The target is a four helix bundle protein from Bdellovibrionales, and the patch at issue asks a binder to satisfy several kinds of chemistry at once. Trp108 and Trp111 offer broad aromatic surface, Lys59 and Lys114 carry positive charge, Asp116 carries negative charge, and Ala118, Val119, Ile121 and Val122 form a nonpolar stretch, with polar Asn54 and Asn107 nearby. A small helical binder has to match each of these without spoiling its neighbors. Everything below, structures and outcomes alike, comes from computation and not from the bench, so each effect on binding is a prediction.

Target sequence: MARSKHLKIYQDAYHFTRELYRIKLKLPKALKYDLGEQISSSALRMLKGVVVANGSKNKNSSLQVVTLEIEVIWVFLRMLLDLQGISKGEFNLLSERLVEISKQNNNWRSWAKKVDTAVEIV

Starting binder: NLSLLDFSKGGFDSDFVKDFIKNHVSDDISESDKDKFEELLELVLKKADKLSPEELELVEDIAKELDKFGWIDYEEFSKIFKEALKKKQ

The predicted pose of the binder on its target:
Amino acid sequence: MARSKHLKIYQDAYHFTRELYRIKLKLPKALKYDLGEQISSSALRMLKGVVVANGSKNKNSSLQVVTLEIEVIWVFLRMLLDLQGISKGEFNLLSERLVEISKQNNNWRSWAKKVDTAVEIV
Amino acid sequence: NLSLLDFSKGGFDSDFVKDFIKNHVSDDISESDKDKFEELLELVLKKADKLSPEELELVEDIAKELDKFGWIDYEEFSKIFKEALKKKQ
């Protein structure tokens, strides 16, 4: 198995991205090829950031990408809700998953920063 | 198993840490994170009883975060490494 597949954050980000693609296919035409495309592209960049971080000794820039794409996804997720492209139930489910990804990213960034500091000091 | 390695290149600290990583760290950890933790633990063992209270607290916090991910058992790590540090004097 690829090592990224074993990471919980990777599994959660992959599942989230796949759910976004299913939702994109059902979006009204007016939203599908703009907002739908933008949010799914951000989800793919988030997933790429996780993959790059897994393979990198210095994770700062790749996990920063994950942080930034999560913030962008929040914006587009809210827009889709406000424009009735997704239901409140869909928004709540996706939001819960995105919160869990964000928590894991924050923890991973904290760990990576602490261990880098410890190696320099010890 | 540790006695079979070339101690002149890795030393006791490197072999002990490699054995700990192999037997006590989850396969779910990324290779780069595993390598970084290994590097830290080798440094910790080199300093041994010269570690400041602040340095020891930092290492303990790092281990607790790894336990939070399910990558190690913190109590097992603490027991094994505190015993190893005592033996190095």
């Amino acid at each position: 198995m690829a090592r990224s597949k074993h990471l919980k954050i990777y599994q959660d980000a992959y599942h989230f991205t796949r759910e976004l693609y299913r939702i994109k296919l059902k979006l009204p035409k007016a939203l599908k090829y703009d907002l739908g495309e933008q949010i799914s592209s951000s989800a793919l960049r988030m997933l790429k950031g996780v993959v790059v971080a897994n393979g990198s000794k210095n994770k700062n820039s790749s996990l920063q990408v994950v942080t930034l794409e999560i913030e962008v996804i929040w914006v587009f997720l809210r827009m889709l809700l406000d424009l009735q492209g997704i239901s409140k139930g869909e928004f709540n489910l996706l939001s819960e998953r995105l919160v869990e990804i964000s928590k894991q990213n924050n923890n991973w960034r904290s760990w990576a920063k602490k261990v880098d500091t410890a190696v320099e000091i010890v | 198993n540790l006695s079979l390695l070339d101690f002149s290149k890795g030393g006791f600290d490197s072999d002990f840490v490699k054995d700990f990583i192999k037997n006590h760290v989850s396969d779910d950890i990324s290779e780069s994170d595993k390598d970084k933790f290994e590097e830290l633990l080798e440094l910790v063992l080199k300093k041994a009883d010269k570690l400041s209270p602040e340095e020891l607290e930092l290492v303990e916090d790092i281990a607790k975060e790894l336990d939070k991910f399910g990558w190690i058992d913190y109590e097992e790590f603490s027991k094994i490494f505190k015993e190893a540090l005592k033996k190095k004097q």

The starting binder is the first reference. Each step mutates the current reference, and a variant replaces it only if it is predicted to be better.

Step 1 combines Ser30 to Ile, Ser32 to Thr and Leu51 to Tyr. In the binder, loop residue Ser30 rests against the target's Asn54. Ser32, on helix 2, hydrogen-bonds to Lys59 and to the backbone of Asn54 and Ser56, while loop residue Leu51 only grazes Val122. The combined change is predicted to hurt binding badly, so the reference stays. The model finds no reliable placement for the variant, and no new contacts can be read. One possible factor is that Ile30 sets a larger, nonpolar side chain beside polar Asn54.

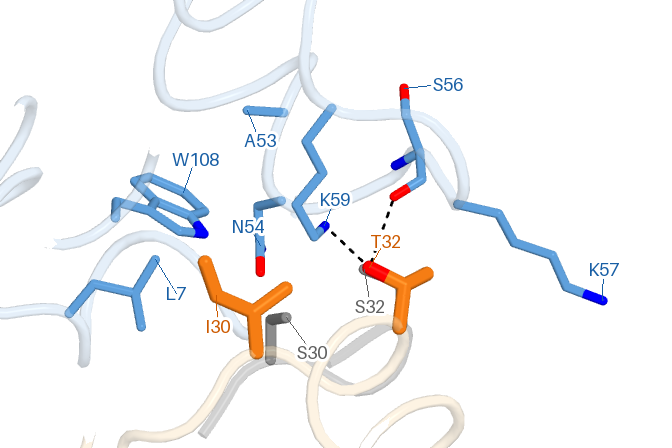
Ser30 to Ile and Ser32 to Thr near target residues Asn54, Ser56 and Lys59, with the old side chains gray, the new ones orange and the target's residues blue. In every panel, a dashed line is a polar contact in that particular model; the description keeps to bonds found in a majority of the models.

Step 2 combines Ser32 to Val, Glu65 to Asp and Phe69 to Leu. Ser32 has the hydrogen bonds just described. On helix 3, Glu65 forms a salt bridge with the target's Lys114, and Phe69 lies against Asn107 and Trp111. Together the mutations appear to improve predicted binding by a large margin, and all three carry forward. Val32 now touches the target's Gly55 and Lys57. Asp65 keeps the salt bridge and adds hydrogen bonds to Ser110 and the backbone of Trp111, and Leu69 reaches Trp108 as well. The fuller contact around the tryptophans may contribute, but the step cannot say which mutation matters most.

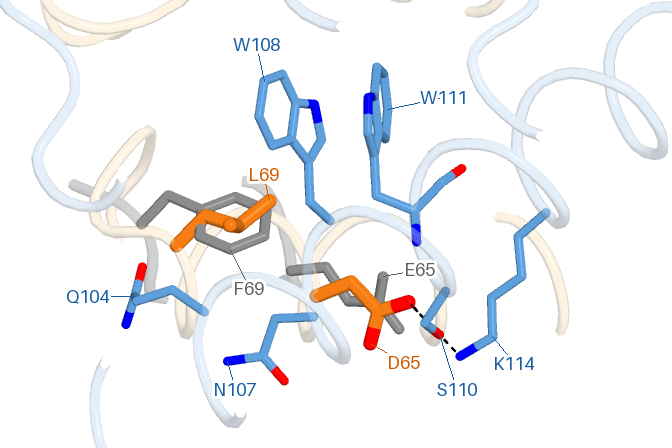
Glu65 to Asp and Phe69 to Leu near target residues Asn107, Trp108, Trp111 and Lys114.

Step 3 combines Ile29 to Met, Asp49 to Lys and Asp65 to Leu. Loop residues Ile29 and Asp49 have no steady contact with the target, whereas Asp65 has the salt bridge and hydrogen bonds gained in step 2. Scored against the target, the variant shows a plain predicted gain in affinity and becomes the reference. Met29 now meets Trp111, Lys49 still touches nothing steadily, and Leu65 stays against Ser110, Trp111 and Lys114 without the polar bonds. Nonpolar side chains probably suit the face of Trp111, enough here to offset the lost salt bridge.

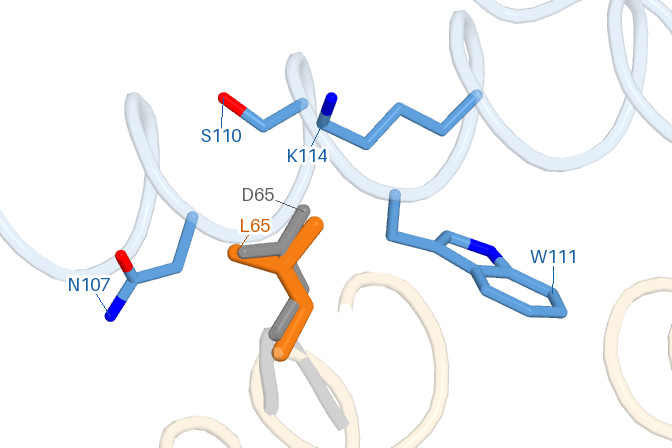
Asp65 to Leu near target residues Ser110, Trp111 and Lys114.

Step 4 combines Lys9 to Asn, Asp28 to Ala and Glu55 to Leu. Lys9 has no steady contact, Asp28 grazes the target's His6 and Leu7 from its loop, and Glu55, on helix 3, touches Val122. Against the reference, the mutations are predicted to leave a much poorer binder, and none is kept. Leu55 now meets Ala118, but the whole binder shifts: Asp33 moves off Trp111, Glu39 off Val119 and Lys47 off Val122. Those scattered losses are a likely reason, though they cannot be pinned on one mutation.

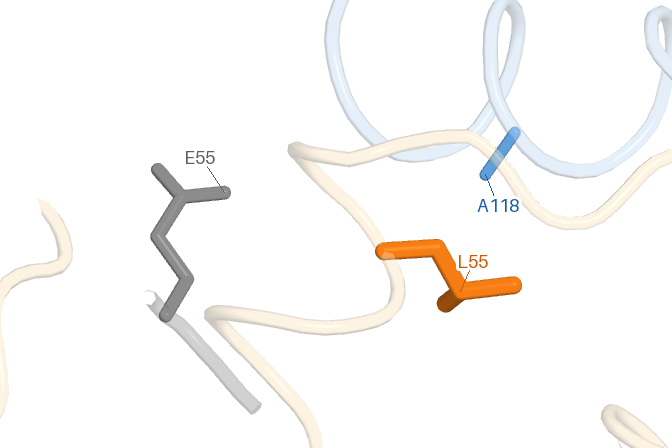
Glu55 to Leu near target residue Ala118, with the old binder laid onto the new pose.

Step 5 makes a single mutation, Leu43 to Lys. Leu43 sits on helix 2 against the target's Val119. The change is predicted to be neutral for binding, and the reference keeps Leu43. Lys43 hydrogen-bonds to the backbone of Val119 and touches Val122. Lysine has a long nonpolar stretch below its charge, which may let it replace leucine here at no cost.

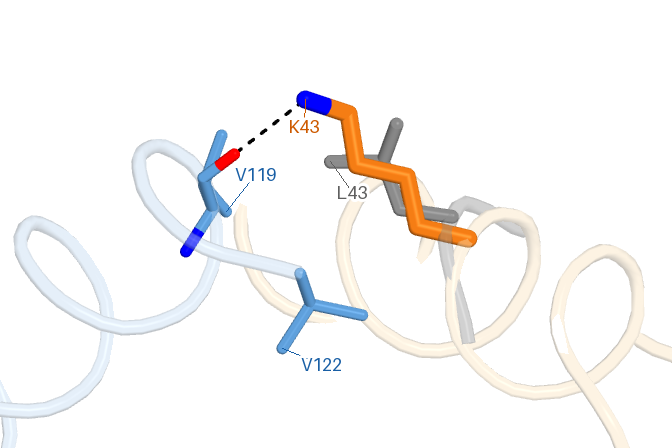
Leu43 to Lys near target residues Val119 and Val122.

Step 6 combines Val32 to Asp, Leu69 to Asn and Trp71 to Tyr. Val32 touches the target's Lys57, Leu69 lies against Asn107 and Trp108, and loop residue Trp71 meets Leu7 and Trp108. The trio appears to impair predicted binding severely, so the reference is unchanged. No trustworthy pose emerges. Asn69 would give Trp108 a polar neighbor in place of a nonpolar one, which may be part of the problem.

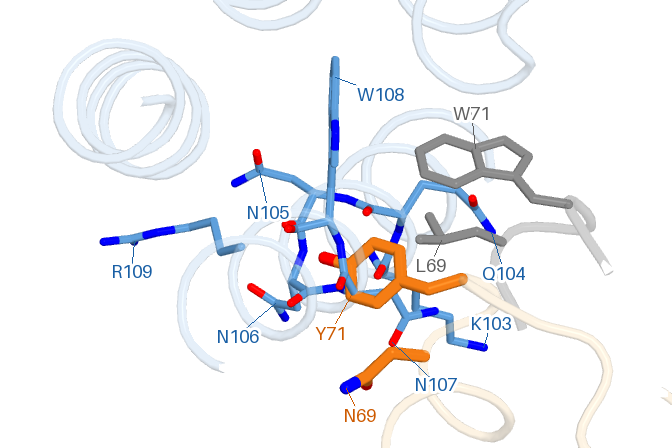
Leu69 to Asn and Trp71 to Tyr near target residues Asn107 and Trp108, with the variant laid onto the earlier design's pose.

Step 7 combines Glu55 to Leu, Leu58 to Ile and Leu69 to Ile, all on helix 3. Glu55 touches the target's Val122, Leu58 spans Lys114, Thr117, Ala118 and Ile121, and Leu69 covers Asn107 and Trp108. Scored against the target, the variant shows a large predicted loss in affinity and is set aside. Leu55 reaches Ala118 and Val122, but Ile58 keeps only Ala118 and Ile69 only Asn107. Isoleucine is as nonpolar as leucine but differently shaped, so fit, not polarity, may be what suffers.

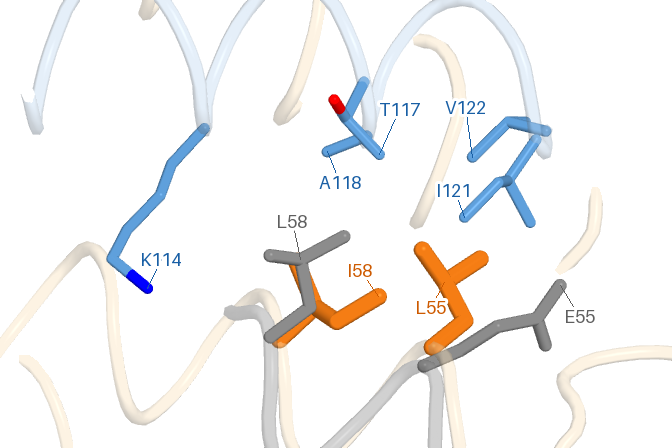
Leu58 to Ile and Glu55 to Leu near target residues Lys114, Ala118, Ile121 and Val122.

Step 8 combines Asp28 to Asn, Met29 to Ile and Asp33 to Glu. Asp28 grazes His6 and Leu7, and Met29 lies against Trp111. Asp33, on helix 2, forms a salt bridge with the target's Lys59, hydrogen-bonds to Trp108 and touches Trp111. Against the reference, this is predicted to be a plainly poorer binder, and nothing carries forward. Asn28 meets His6, and Glu33 keeps the salt bridge and the hydrogen bond, but Ile29 leaves Trp111 and only brushes Leu7. That lost nonpolar contact is a plausible cause.

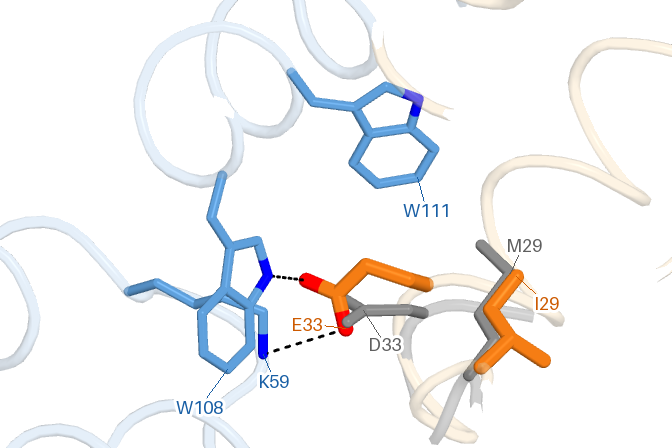
Asp33 to Glu and Met29 to Ile near target residues Lys59, Trp108 and Trp111.

Step 9 combines Asp33 to Ser, Glu39 to Asp and Leu58 to Ile. Asp33 and Leu58 hold the contacts already described, and Glu39, on helix 2, touches the target's Val119. The combination is predicted to hurt binding strongly, and the reference stands. The modelled placement is too uncertain to yield contacts. Ser33 has no charge to pair with Lys59, which may contribute.

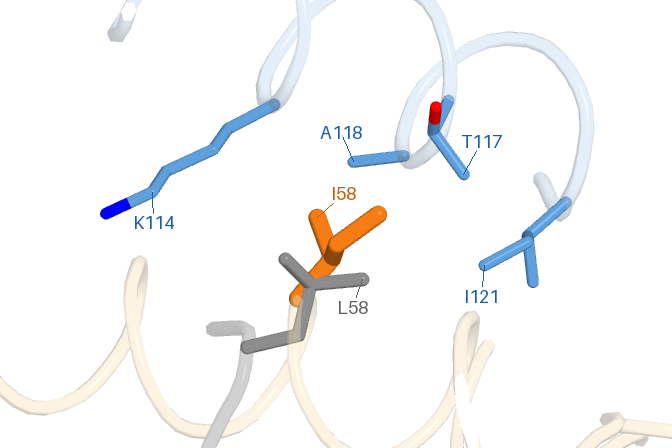
Leu58 to Ile near target residues Lys114, Thr117, Ala118 and Ile121.

Step 10 combines Asp33 to Glu, Glu39 to Lys and Leu65 to Glu. Asp33 engages Lys59 and both tryptophans, Glu39 touches Val119, and Leu65 lies against Ser110, Trp111 and Lys114. The variant appears to impair predicted binding greatly, and the reference remains. Glu33 keeps its salt bridge but loses the hydrogen bond to Trp108, Lys39 still touches Val119, and Glu65 gains a salt bridge with Lys114. Elsewhere, Leu40 leaves Val115, and Leu58 leaves Lys114 and Thr117. Charge in place of a nonpolar side chain beside Trp111 may cost more than the new salt bridge returns.

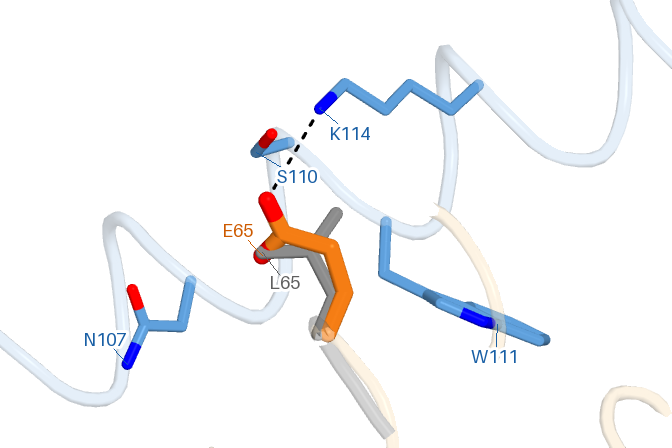
Leu65 to Glu near target residues Ser110, Trp111 and Lys114.

Step 11 combines Asp33 to Tyr, Glu55 to Lys and Asp61 to Glu. Asp33 has its usual partners, Glu55 touches Val122, and Asp61, on helix 3, sits against the target's Lys114. Scored against the target, the variant shows a large predicted loss in affinity and is dropped. The model cannot place it with confidence. Like serine, tyrosine lacks the negative charge that pairs with Lys59.

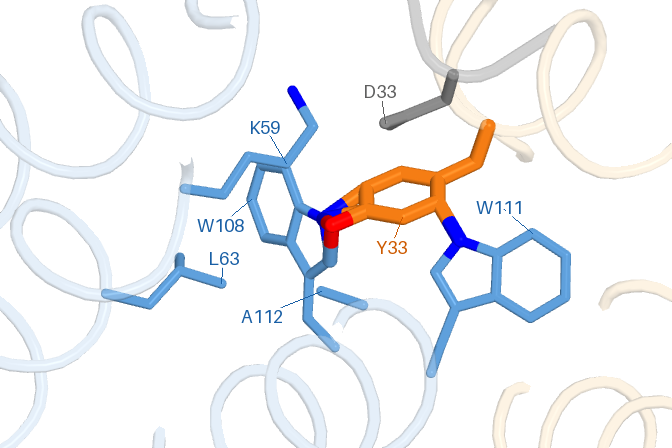
Asp33 to Tyr near target residues Lys59, Trp108 and Trp111.

Step 12 combines Phe37 to Tyr, Lys47 to Met and Leu51 to Ile. Phe37, on helix 2, skims the target's Trp111, Lys47 touches Val122, and Leu51 barely reaches Val122. Against the reference, the predicted result is a much poorer binder, and the reference holds. With no dependable pose, the contacts do not explain why.

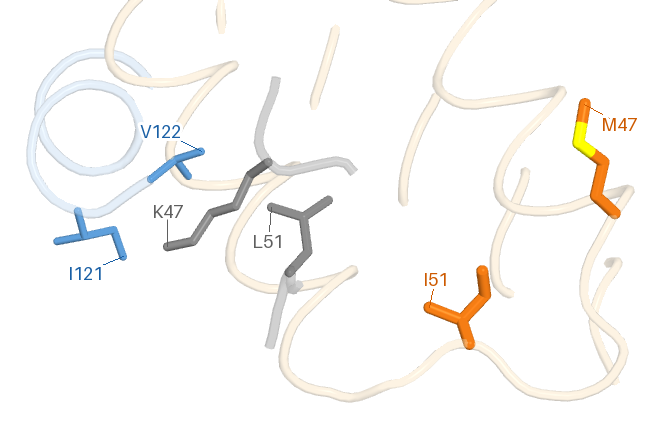
Lys47 to Met and Leu51 to Ile near target residues Ile121 and Val122, with the variant laid onto the earlier design's pose.

Step 13 combines Asp28 to His, Phe37 to Met and Lys47 to Leu. Asp28 grazes His6 and Leu7, while Phe37 and Lys47 have the contacts given in step 12. The set is predicted to hurt binding heavily, and the reference does not change. Again the pose is unreliable, and the cause stays open.

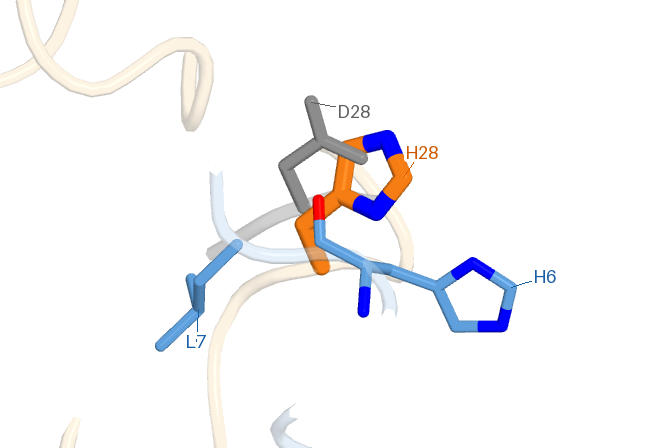
Asp28 to His near target residues His6 and Leu7.

Step 14 makes a single mutation, Leu66 to Ser. Leu66 sits on helix 3 against the target's Trp111. The mutation appears to improve predicted binding plainly, and Ser66 joins the reference. It hydrogen-bonds to Trp111, Trp71 swings from Leu7 to Trp111, and Glu55 gains Ile121, while Lys36 and Leu40 leave Val115. Tryptophan has a polar group as well as nonpolar surface, so a small polar partner can plausibly suit it here.

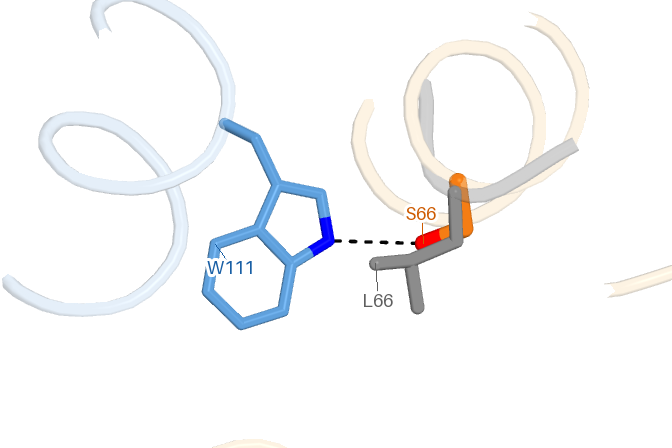
Leu66 to Ser near target residue Trp111.

Step 15 combines Ser30 to Tyr, Asp61 to Trp and Ser66 to Tyr. Ser30 grazes Asn54, Asp61 forms a salt bridge with the target's Lys114, and Ser66 hydrogen-bonds to Trp111. Scored against the target, the variant shows a large predicted loss in affinity, and the reference is retained. No firm pose is found. Three much bulkier side chains, one of them replacing a charge that pairs with Lys114, may be hard to accommodate.

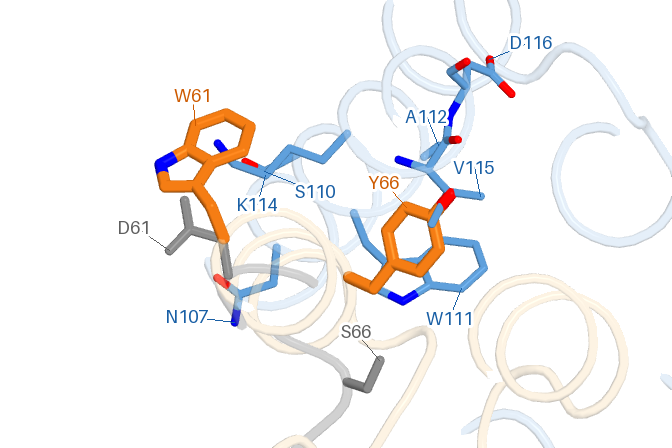
Asp61 to Trp and Ser66 to Tyr near target residues Trp111 and Lys114, with the variant laid onto the earlier design's pose.

Step 16 makes a single mutation, Phe37 to Val. Phe37 lies against the target's Trp111. Against the reference, the mutation is predicted to leave a much poorer binder, and Phe37 stays. Val37 still touches Trp111, but Val32 loses Gly55 and Asp33 loses its hydrogen bond to Trp108. Valine is smaller and not aromatic, so it probably covers Trp111 less well.

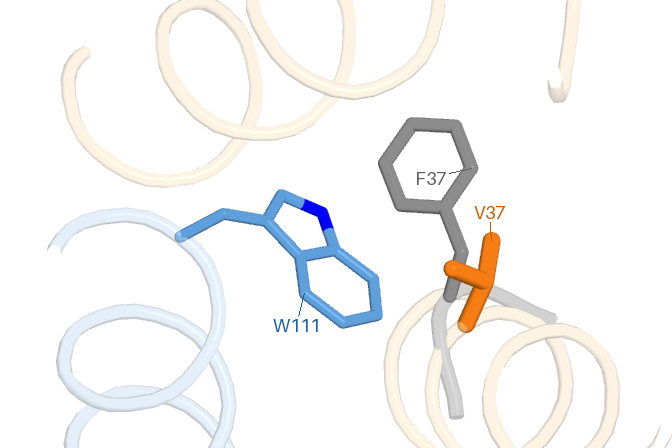
Phe37 to Val near target residue Trp111.

The best design is therefore the one from step 14, which carries Met29, Val32, Lys49, Leu65, Ser66 and Leu69. It is predicted to be far better than the starting binder.

Final binder: NLSLLDFSKGGFDSDFVKDFIKNHVSDDMSEVDKDKFEELLELVLKKAKKLSPEELELVEDIAKLSDKLGWIDYEEFSKIFKEALKKKQ

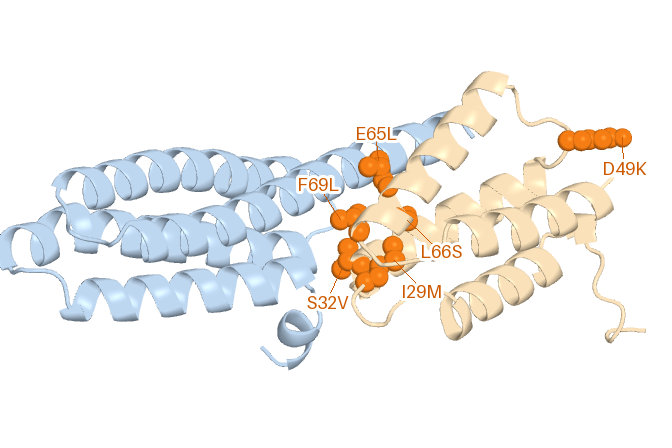
The whole final complex, with the target pale blue, the binder pale orange and the side chains that differ from the start shown as orange spheres.

What this target wants, as far as the predictions go, is a binder built around Trp111. The clearest evidence comes from single mutations: the predictions favor phenylalanine at 37 over valine, and a small polar serine at 66 over leucine. Around them, Met29, Leu65 and Leu69 supply nonpolar contact to the tryptophans. They are favored too, but with less certainty, because they were only ever tested alongside other mutations.

Charge belongs at the edges. The predictions favor keeping Asp33 opposite Lys59 and Asp61 opposite Lys114, since every variant that alters either one does worse, though always in company. At the nonpolar end, Leu58 spans Lys114 to Ile121, and both variants with isoleucine there fare badly. Position 43 is more forgiving, accepting leucine or lysine equally well. Glu39, Lys47 and Glu55 border Val119 and Val122, and no replacement tried there has helped, though none was tested alone.

The predictions advise against shrinking Phe37. With less certainty, they also advise against putting a charge back at 65, a polar side chain at 69, or bulk at 30 and 66.